Researcher: The target is a cupin domain-containing protein: MKIFDYRDVKAEKAEEDAKGLSVRWLITRETGAENFAIRLFEMEPDGYSPLHSHPWAHEVFILEGEGVVFAGGLERKFKAGDVIFVPPNELHQFKNTGERVVKFLCLIPYTGKR

The starting antibody Fv, with chains H: and L: each numbered sequentially, is: VH: EVQLVESGGGLVKPGGSLKLSCAASGFTVKFSDMSWVRQSPEKRLEWVAEVYGQAGFIYYPDTLTGRFTISRDNAKNTLYLEMTSLRSEDTAMYYCASKRSGVEYWGQGTLVTVSA VL: DIVMTQSPSSLAVSVGEKVTMSCRSSQSFPNLPNGGTLVAWFQQKPGQSPKMLIYWASNRYSGVPDRFTGSGSGTDFTLTISSVQAEDLAVYYCKQSYDGHTFGGGTKLEIK

A model of the two together, with the target as the first chain:
Amino acid sequence: MKIFDYRDVKAEKAEEDAKGLSVRWLITRETGAENFAIRLFEMEPDGYSPLHSHPWAHEVFILEGEGVVFAGGLERKFKAGDVIFVPPNELHQFKNTGERVVKFLCLIPYTGKR
Amino acid sequence: EVQLVESGGGLVKPGGSLKLSCAASGFTVKFSDMSWVRQSPEKRLEWVAEVYGQAGFIYYPDTLTGRFTISRDNAKNTLYLEMTSLRSEDTAMYYCASKRSGVEYWGQGTLVTVSA
Amino acid sequence: DIVMTQSPSSLAVSVGEKVTMSCRSSQSFPNLPNGGTLVAWFQQKPGQSPKMLIYWASNRYSGVPDRFTGSGSGTDFTLTISSVQAEDLAVYYCKQSYDGHTFGGGTKLEIK
Repeated sequence: MKIFDYRDVKAEKAEEDAKGLSVRWLITRETGAENFAIRLFEMEPDGYSPLHSHPWAHEVFILEGEGVVFAGGLERKFKAGDVIFVPPNELHQFKNTGERVVKFLCLIPYTGKR
Repeated sequence: EVQLVESGGGLVKPGGSLKLSCAASGFTVKFSDMSWVRQSPEKRLEWVAEVYGQAGFIYYPDTLTGRFTISRDNAKNTLYLEMTSLRSEDTAMYYCASKRSGVEYWGQGTLVTVSA
Repeated sequence: DIVMTQSPSSLAVSVGEKVTMSCRSSQSFPNLPNGGTLVAWFQQKPGQSPKMLIYWASNRYSGVPDRFTGSGSGTDFTLTISSVQAEDLAVYYCKQSYDGHTFGGGTKLEIK
């Protein structure tokens, strides 16, 4: 069993085409997980994730903050406590439209090659 | 300025192997979506492999699975394509590409010729 | 697989003429929040690598002349050259990037 504070995991830049977005890879294959990774994202005010699609899904839990998510051709508001599922290959983008940092957990399956 | 320089192409016999390199500058490979695209002698463009930025997930078109391996060395800021069991229909110009905010940057290509 | 079908396969025009070429996808694509679509156009001049002209269906890449216009949505996309110049001799490719990447077969533009 492993227990650690998420703040002990280094935050890294998420993607070149993101703004104000960092990621911590909390639970991974290096931790011993075989099927899923758990990542924590932090998004600054006016920040955004890339507008893109990819062959894997996102399973998201919004921990803090508020914003909008574009997915499946629609833009919807989100707030802390919301859960969001983005299917594989669905075009999506998250944006922080609030005045505070948005934090969210994102689970992704290990379905691609490493 | 973004630059992508492919190398490692050449003449190889059917069944052979070849490893292509793409040296990148002006951006960080680890944080970008990177791909290989080939152009046949008939000028058809075909996506060959892609690695998604920070997540590092790798995808191939169904038609090419099992023979080609994309990889990267983030410390060297370099993308690779290892090709095995080469066939004459793999003869093509191989381009390295990166994508940022919808905009794609392509290298000049490296030629792979597979012939007896 | 998503198929991108370009037409015509080739055409020849005089300098100053207007050219329209089409790209049709086998699936309808949703629009981006800004109204665009994940369809791009590339220009490949003789002896050169492909270069991006248009991204998100209608956005010109930096340095692309105003005579190039991309448009379309859903399944039908067009590239228009309002007044063809001699340096526009090239093959033009469209590409989708919603599910993998699929290129059209190209439209060869020749100058009379």

Modeller: All structures and outcomes here are computational predictions, plausible estimates rather than measured results.

Researcher: Is H:Q54->P/L:Y61->A expected to enhance or reduce affinity?

Modeller: It is expected to enhance it, and becomes the parent. In CDR-H2, H:Q54 hydrogen-bonds to the target's E12, K13 and E15, whereas proline simply rests against E15. Elsewhere, H:R100 gains a salt bridge to D17 and L:L38 meets N89, though backbone bonds to E16 are lost. Position L:61, in CDR-L2, has no steady contact either way. Proline may stiffen its loop usefully, but neither substitution is tested alone.

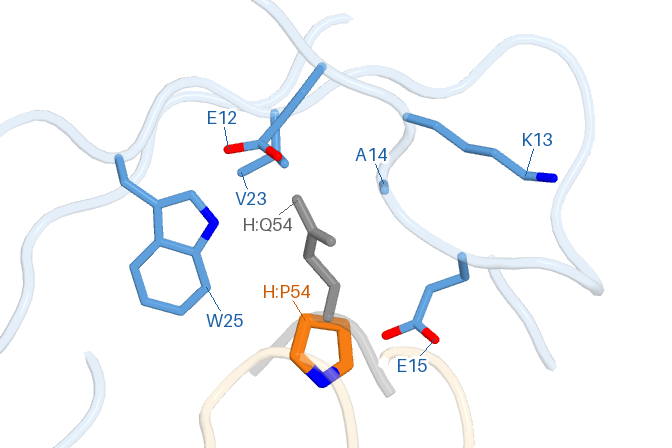
H:Q54->P near target E12, K13 and E15, with the old side chain gray, the new one orange and the target blue. Each close-up shows one of several predicted models, with close polar atoms joined by dashes; some don't hold up in repeat predictions, and the text doesn't count them.

Researcher: Does L:L38->H make this a better binder?

Modeller: No, a much worse one in the prediction. This CDR-L1 leucine lies against the target's N89, and with histidine the complex has no reliable placement. A polar ring may fit poorly where leucine sits.

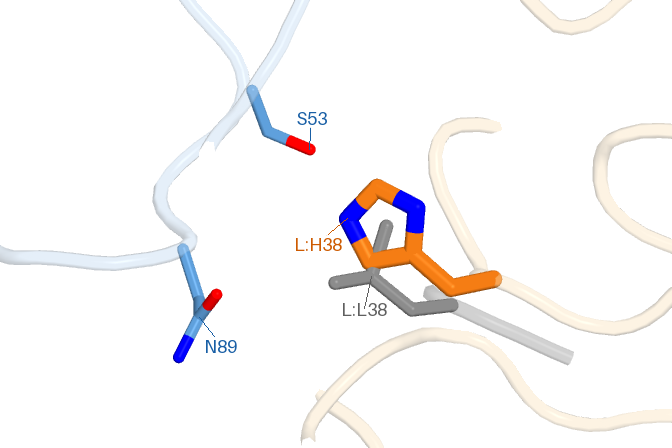
L:L38->H beside target S53 and N89.

Researcher: Does the H:F57->M variant hold onto the target as well as before?

Modeller: Yes, it is predicted to hold even better, and becomes the parent. The CDR-H2 phenylalanine touches the target's W56, I108, P109 and Y110, while methionine keeps only W56 and I108. A flexible chain may fit this hydrophobic patch more comfortably than a rigid ring.

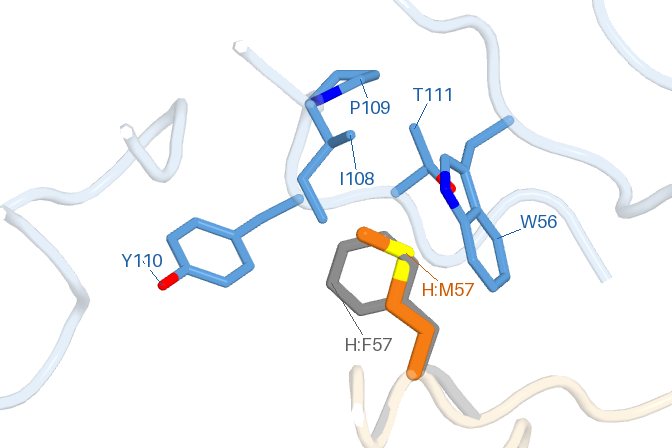
H:F57->M with target W56, I108, P109 and Y110.

Researcher: Compared with the parent, does L:G36->S improve binding?

Modeller: No, predicted binding declines sharply. This CDR-L1 glycine only grazes the target's L91, and the serine variant finds no dependable pose. So faint a contact explains little, but the loop may need glycine's backbone freedom.

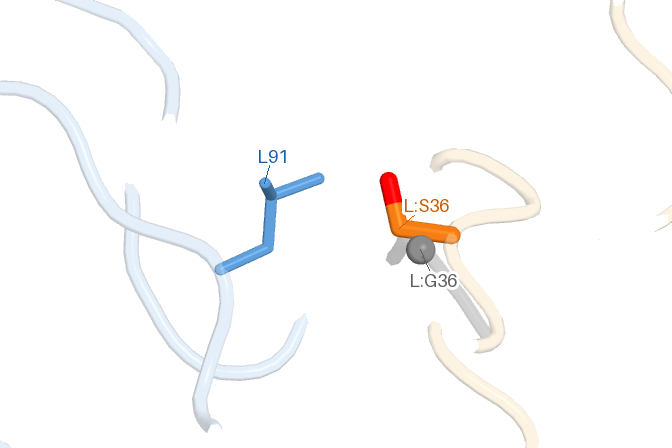
L:G36->S near target L91, with the variant laid onto the parent's pose.

Researcher: What does H:Y59->W/L:Y98->L do to the strength of the complex?

Modeller: It weakens it greatly in the model, leaving the pose uncertain. H:Y59, in CDR-H2, nestles against the target's P55, W56, T111 and G112 and hydrogen-bonds to T111. L:Y98, in CDR-L3, lies against N89 and bonds to it through its backbone. Tryptophan may be too bulky, or leucine a poor replacement for a ring; the pair cannot tell us which.

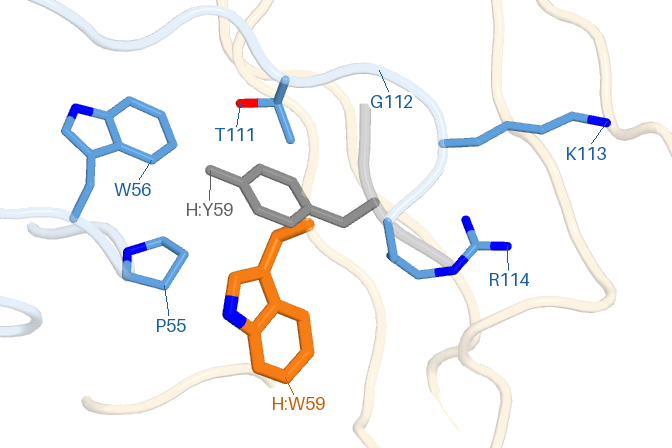
H:Y59->W with target P55, W56, T111 and G112.

Researcher: Should we expect L:N34->Y to raise or lower affinity?

Modeller: Expect it to lower affinity substantially. The CDR-L1 asparagine just brushes the target's F70 and G73. Tyrosine reaches G72 and L74 and forms backbone hydrogen bonds with G72 and G73. Those added contacts don't explain the loss, though making room for the ring may disturb the wider fit.

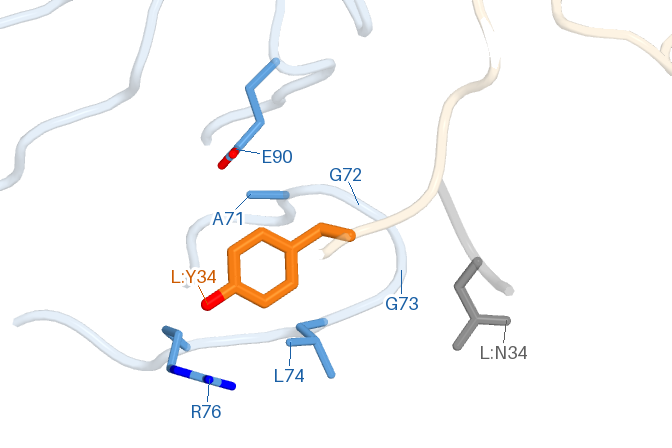
L:N34->Y near target G72, G73 and L74, with the old binder laid onto the new pose.

Researcher: Does L:G35->H give a better binder?

Modeller: No, the predicted binder is far worse. Glycine skims the target's G73 and L91, and histidine skims only L91. That small difference hardly accounts for the result; as with its neighbour L:G36, CDR-L1 may depend on glycine for its shape.

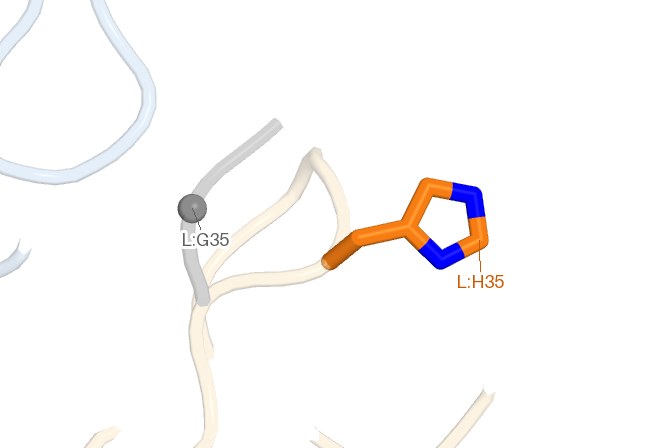
L:G35->H, with no target residue close enough to be drawn.

Researcher: Does the H:Y59->E variant keep its grip?

Modeller: No, its modelled grip is much weaker, with no trustworthy pose. Glutamate replaces the ring lying against the target's P55 and W56 with a shorter, charged side chain, which probably suits those nonpolar surfaces badly. This time the loss belongs to H:59 alone.

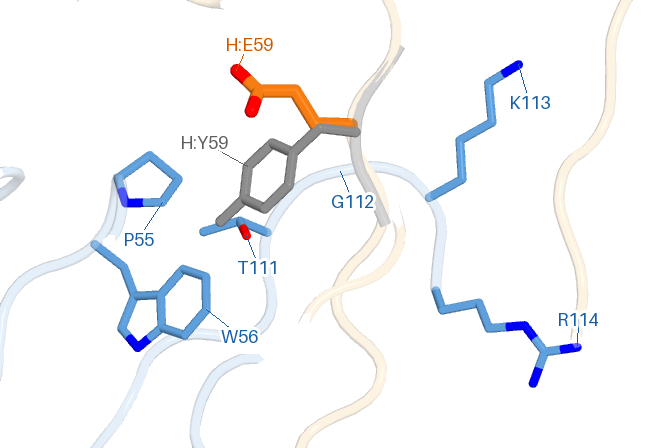
H:Y59->E with target P55, W56, T111 and G112.

Researcher: Is binding improved over the parent with L:N34->M?

Modeller: No, computed binding declines, though less than with tyrosine. Methionine presses against the target's F70 and G73, which asparagine only brushes, but L:Y98 loses its packing against N89. Both larger, more hydrophobic replacements add local contact yet fare worse, suggesting that this position favors something small and polar.

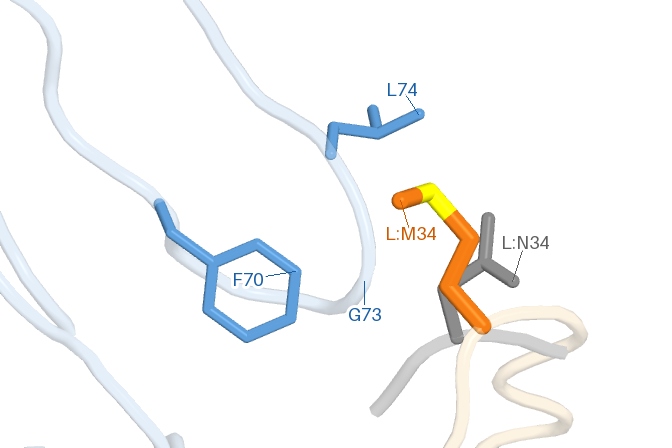
L:N34->M beside target F70, G73 and L74.

Researcher: How does H:R100->W/L:Y98->T affect the strength of the complex?

Modeller: It is predicted to weaken it greatly. H:R100, in CDR-H3, lies along the target's E16 and D17 and forms a salt bridge with D17; uncharged tryptophan hardly reaches either. Threonine at L:98 loses the backbone bond to N89 and most of the contact. New links appear, including a salt bridge from H:D62 to K113, while H:F31, H:P54 and H:A55 each lose a contact. Either substitution could be responsible.

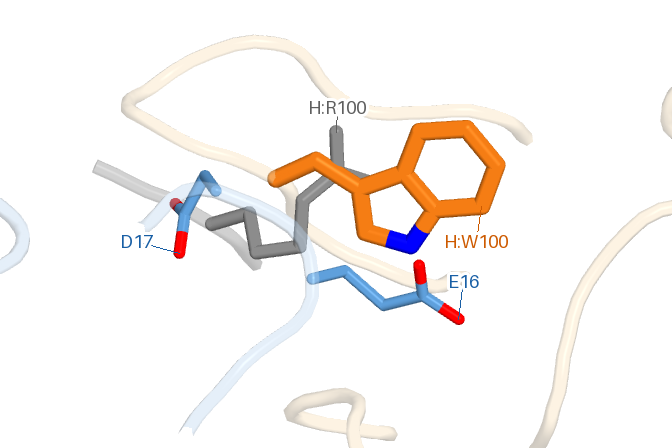
H:R100->W beside target E16 and D17.

Researcher: Is H:A55->E expected to be affinity-enhancing or affinity-reducing?

Modeller: It is expected to be enhancing, and becomes the parent. The CDR-H2 alanine touches only the target's W56. Glutamate extends along W25, W56 and I108 and forms a salt bridge with R39. That packing and charge pairing apparently outweigh having the like-charged E15 nearby.

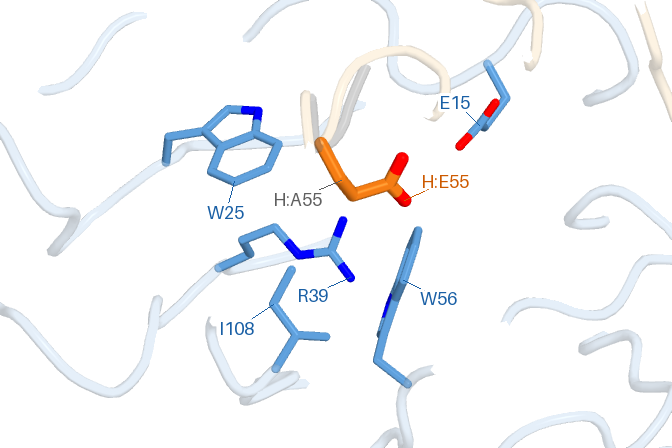
H:A55->E among target E15, W25, R39, W56 and I108.

Researcher: Does H:I58->H/H:Y59->F make the binder better?

Modeller: No, the model makes it worse. Histidine keeps the backbone hydrogen bond between H:58 and the target's K113. Phenylalanine keeps tyrosine's packing and adds contact with W56, but loses the hydrogen bond to T111. The missing hydroxyl is a plausible cause, although histidine may contribute.

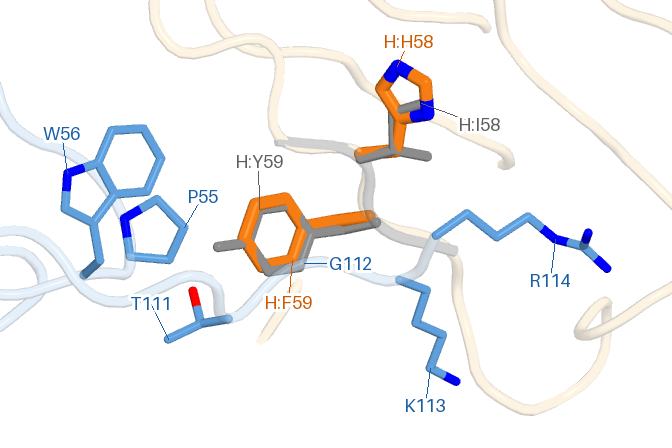
H:I58->H/H:Y59->F near target P55, W56, T111 and K113.

Researcher: Does the L:L38->V/L:Y98->F variant hold on as well as the parent?

Modeller: No, it is predicted to hold on far less well. The shorter valine leaves the target's N89 and only grazes S53, while phenylalanine retains both the packing and the backbone bond to N89. This hints at the loss of leucine, consistent with L:L38->H, but the tyrosine hydroxyl could matter too.

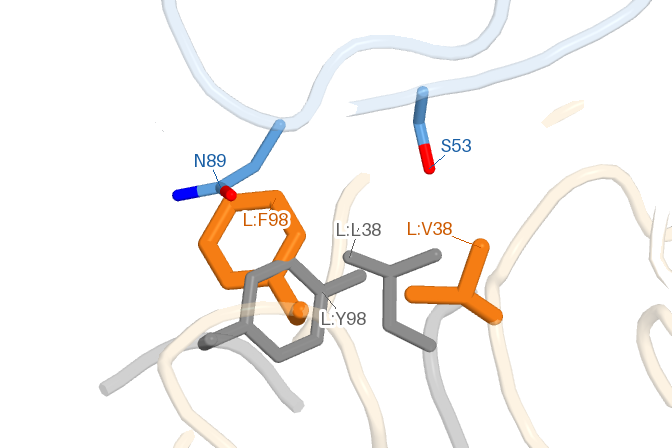
L:L38->V/L:Y98->F with target S53 and N89.

Researcher: Against the parent, does H:Y52->W/H:E55->Y improve binding?

Modeller: No, modelled binding falls steeply, and the pose becomes unreliable. H:Y52, in CDR-H2, fits against the target's H54, P55 and W56, and H:E55 pairs with R39. Tyrosine cannot supply that salt bridge, and two larger residues may crowd W56. Their separate effects are unknown.

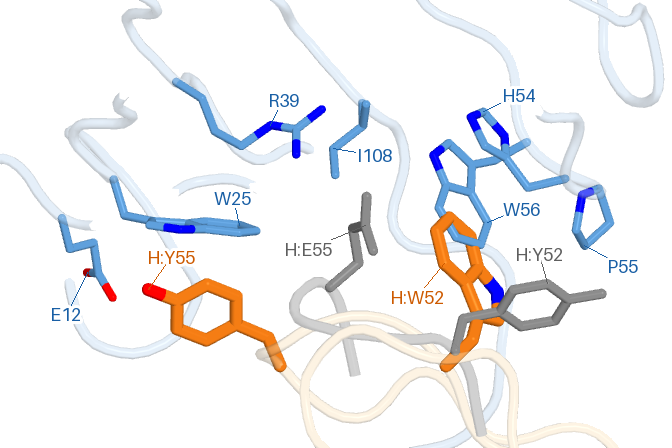
H:Y52->W/H:E55->Y near target R39, H54, P55 and W56, with the variant laid onto the parent's pose.

Researcher: What does H:K30->R do to the strength of the complex?

Modeller: Nothing notable is predicted, so the parent keeps lysine. Both residues form a salt bridge from CDR-H1 to the target's E12, suggesting that either positive side chain serves.

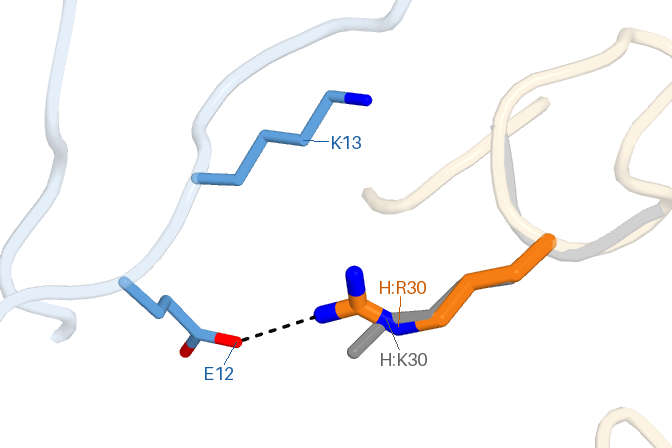
H:K30->R beside target E12 and K13.

Researcher: Is L:S97->N expected to enhance or reduce affinity?

Modeller: It is expected to do neither, and serine stays. Both small polar residues make only glancing contact from CDR-L3 with the target's N89, so the interface changes little.

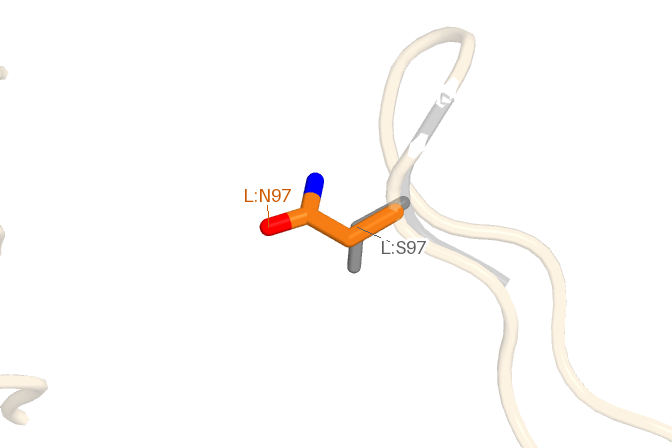
L:S97->N, with no target residue near enough to be drawn.

Researcher: Which design is best overall?

Modeller: The one carrying H:Q54->P/H:A55->E/H:F57->M/L:Y61->A. It is predicted to bind far better than the start, with a confidently modelled interface. Its sequence is: VH: EVQLVESGGGLVKPGGSLKLSCAASGFTVKFSDMSWVRQSPEKRLEWVAEVYGPEGMIYYPDTLTGRFTISRDNAKNTLYLEMTSLRSEDTAMYYCASKRSGVEYWGQGTLVTVSA VL: DIVMTQSPSSLAVSVGEKVTMSCRSSQSFPNLPNGGTLVAWFQQKPGQSPKMLIYWASNRASGVPDRFTGSGSGTDFTLTISSVQAEDLAVYYCKQSYDGHTFGGGTKLEIK

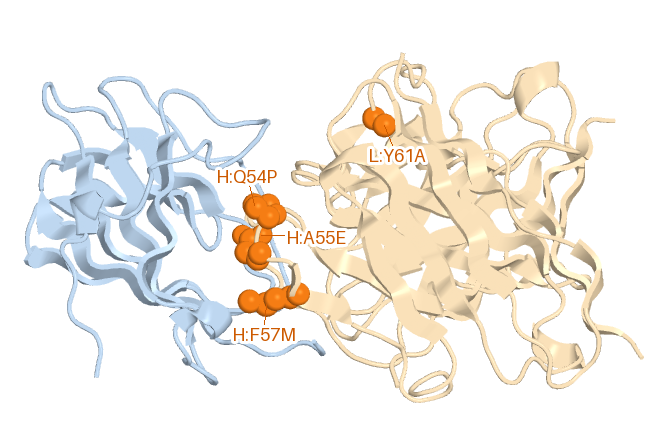
The whole final complex, with the target pale blue, the binder pale orange and side chains that differ from the start as orange spheres.

Researcher: What does this target want from a binder?

Modeller: The predictions favor a closely fitted CDR-H2 around the target's W56. That means glutamate at H:55 to reach R39, flexible hydrophobic methionine at H:57 against I108, and tyrosines at H:52 and H:59 against P55, the latter also bonding to T111. The target's acidic loop is met by positive charges, lysine or arginine at H:30 for E12 and arginine at H:100 for D17, with H:F31 and H:P54 lying against it. On the light chain, L:L38 and L:Y98 cover N89. The evidence for H:Y52, H:P54, H:R100 and L:Y98 comes only from paired substitutions.

The predictions argue against a negative charge at H:59, replacing L:L38 with histidine, putting large hydrophobic residues at L:34, or giving up the glycines at L:35 and L:36. Even positions that scarcely touch the target can matter, and more local contact need not mean stronger predicted binding.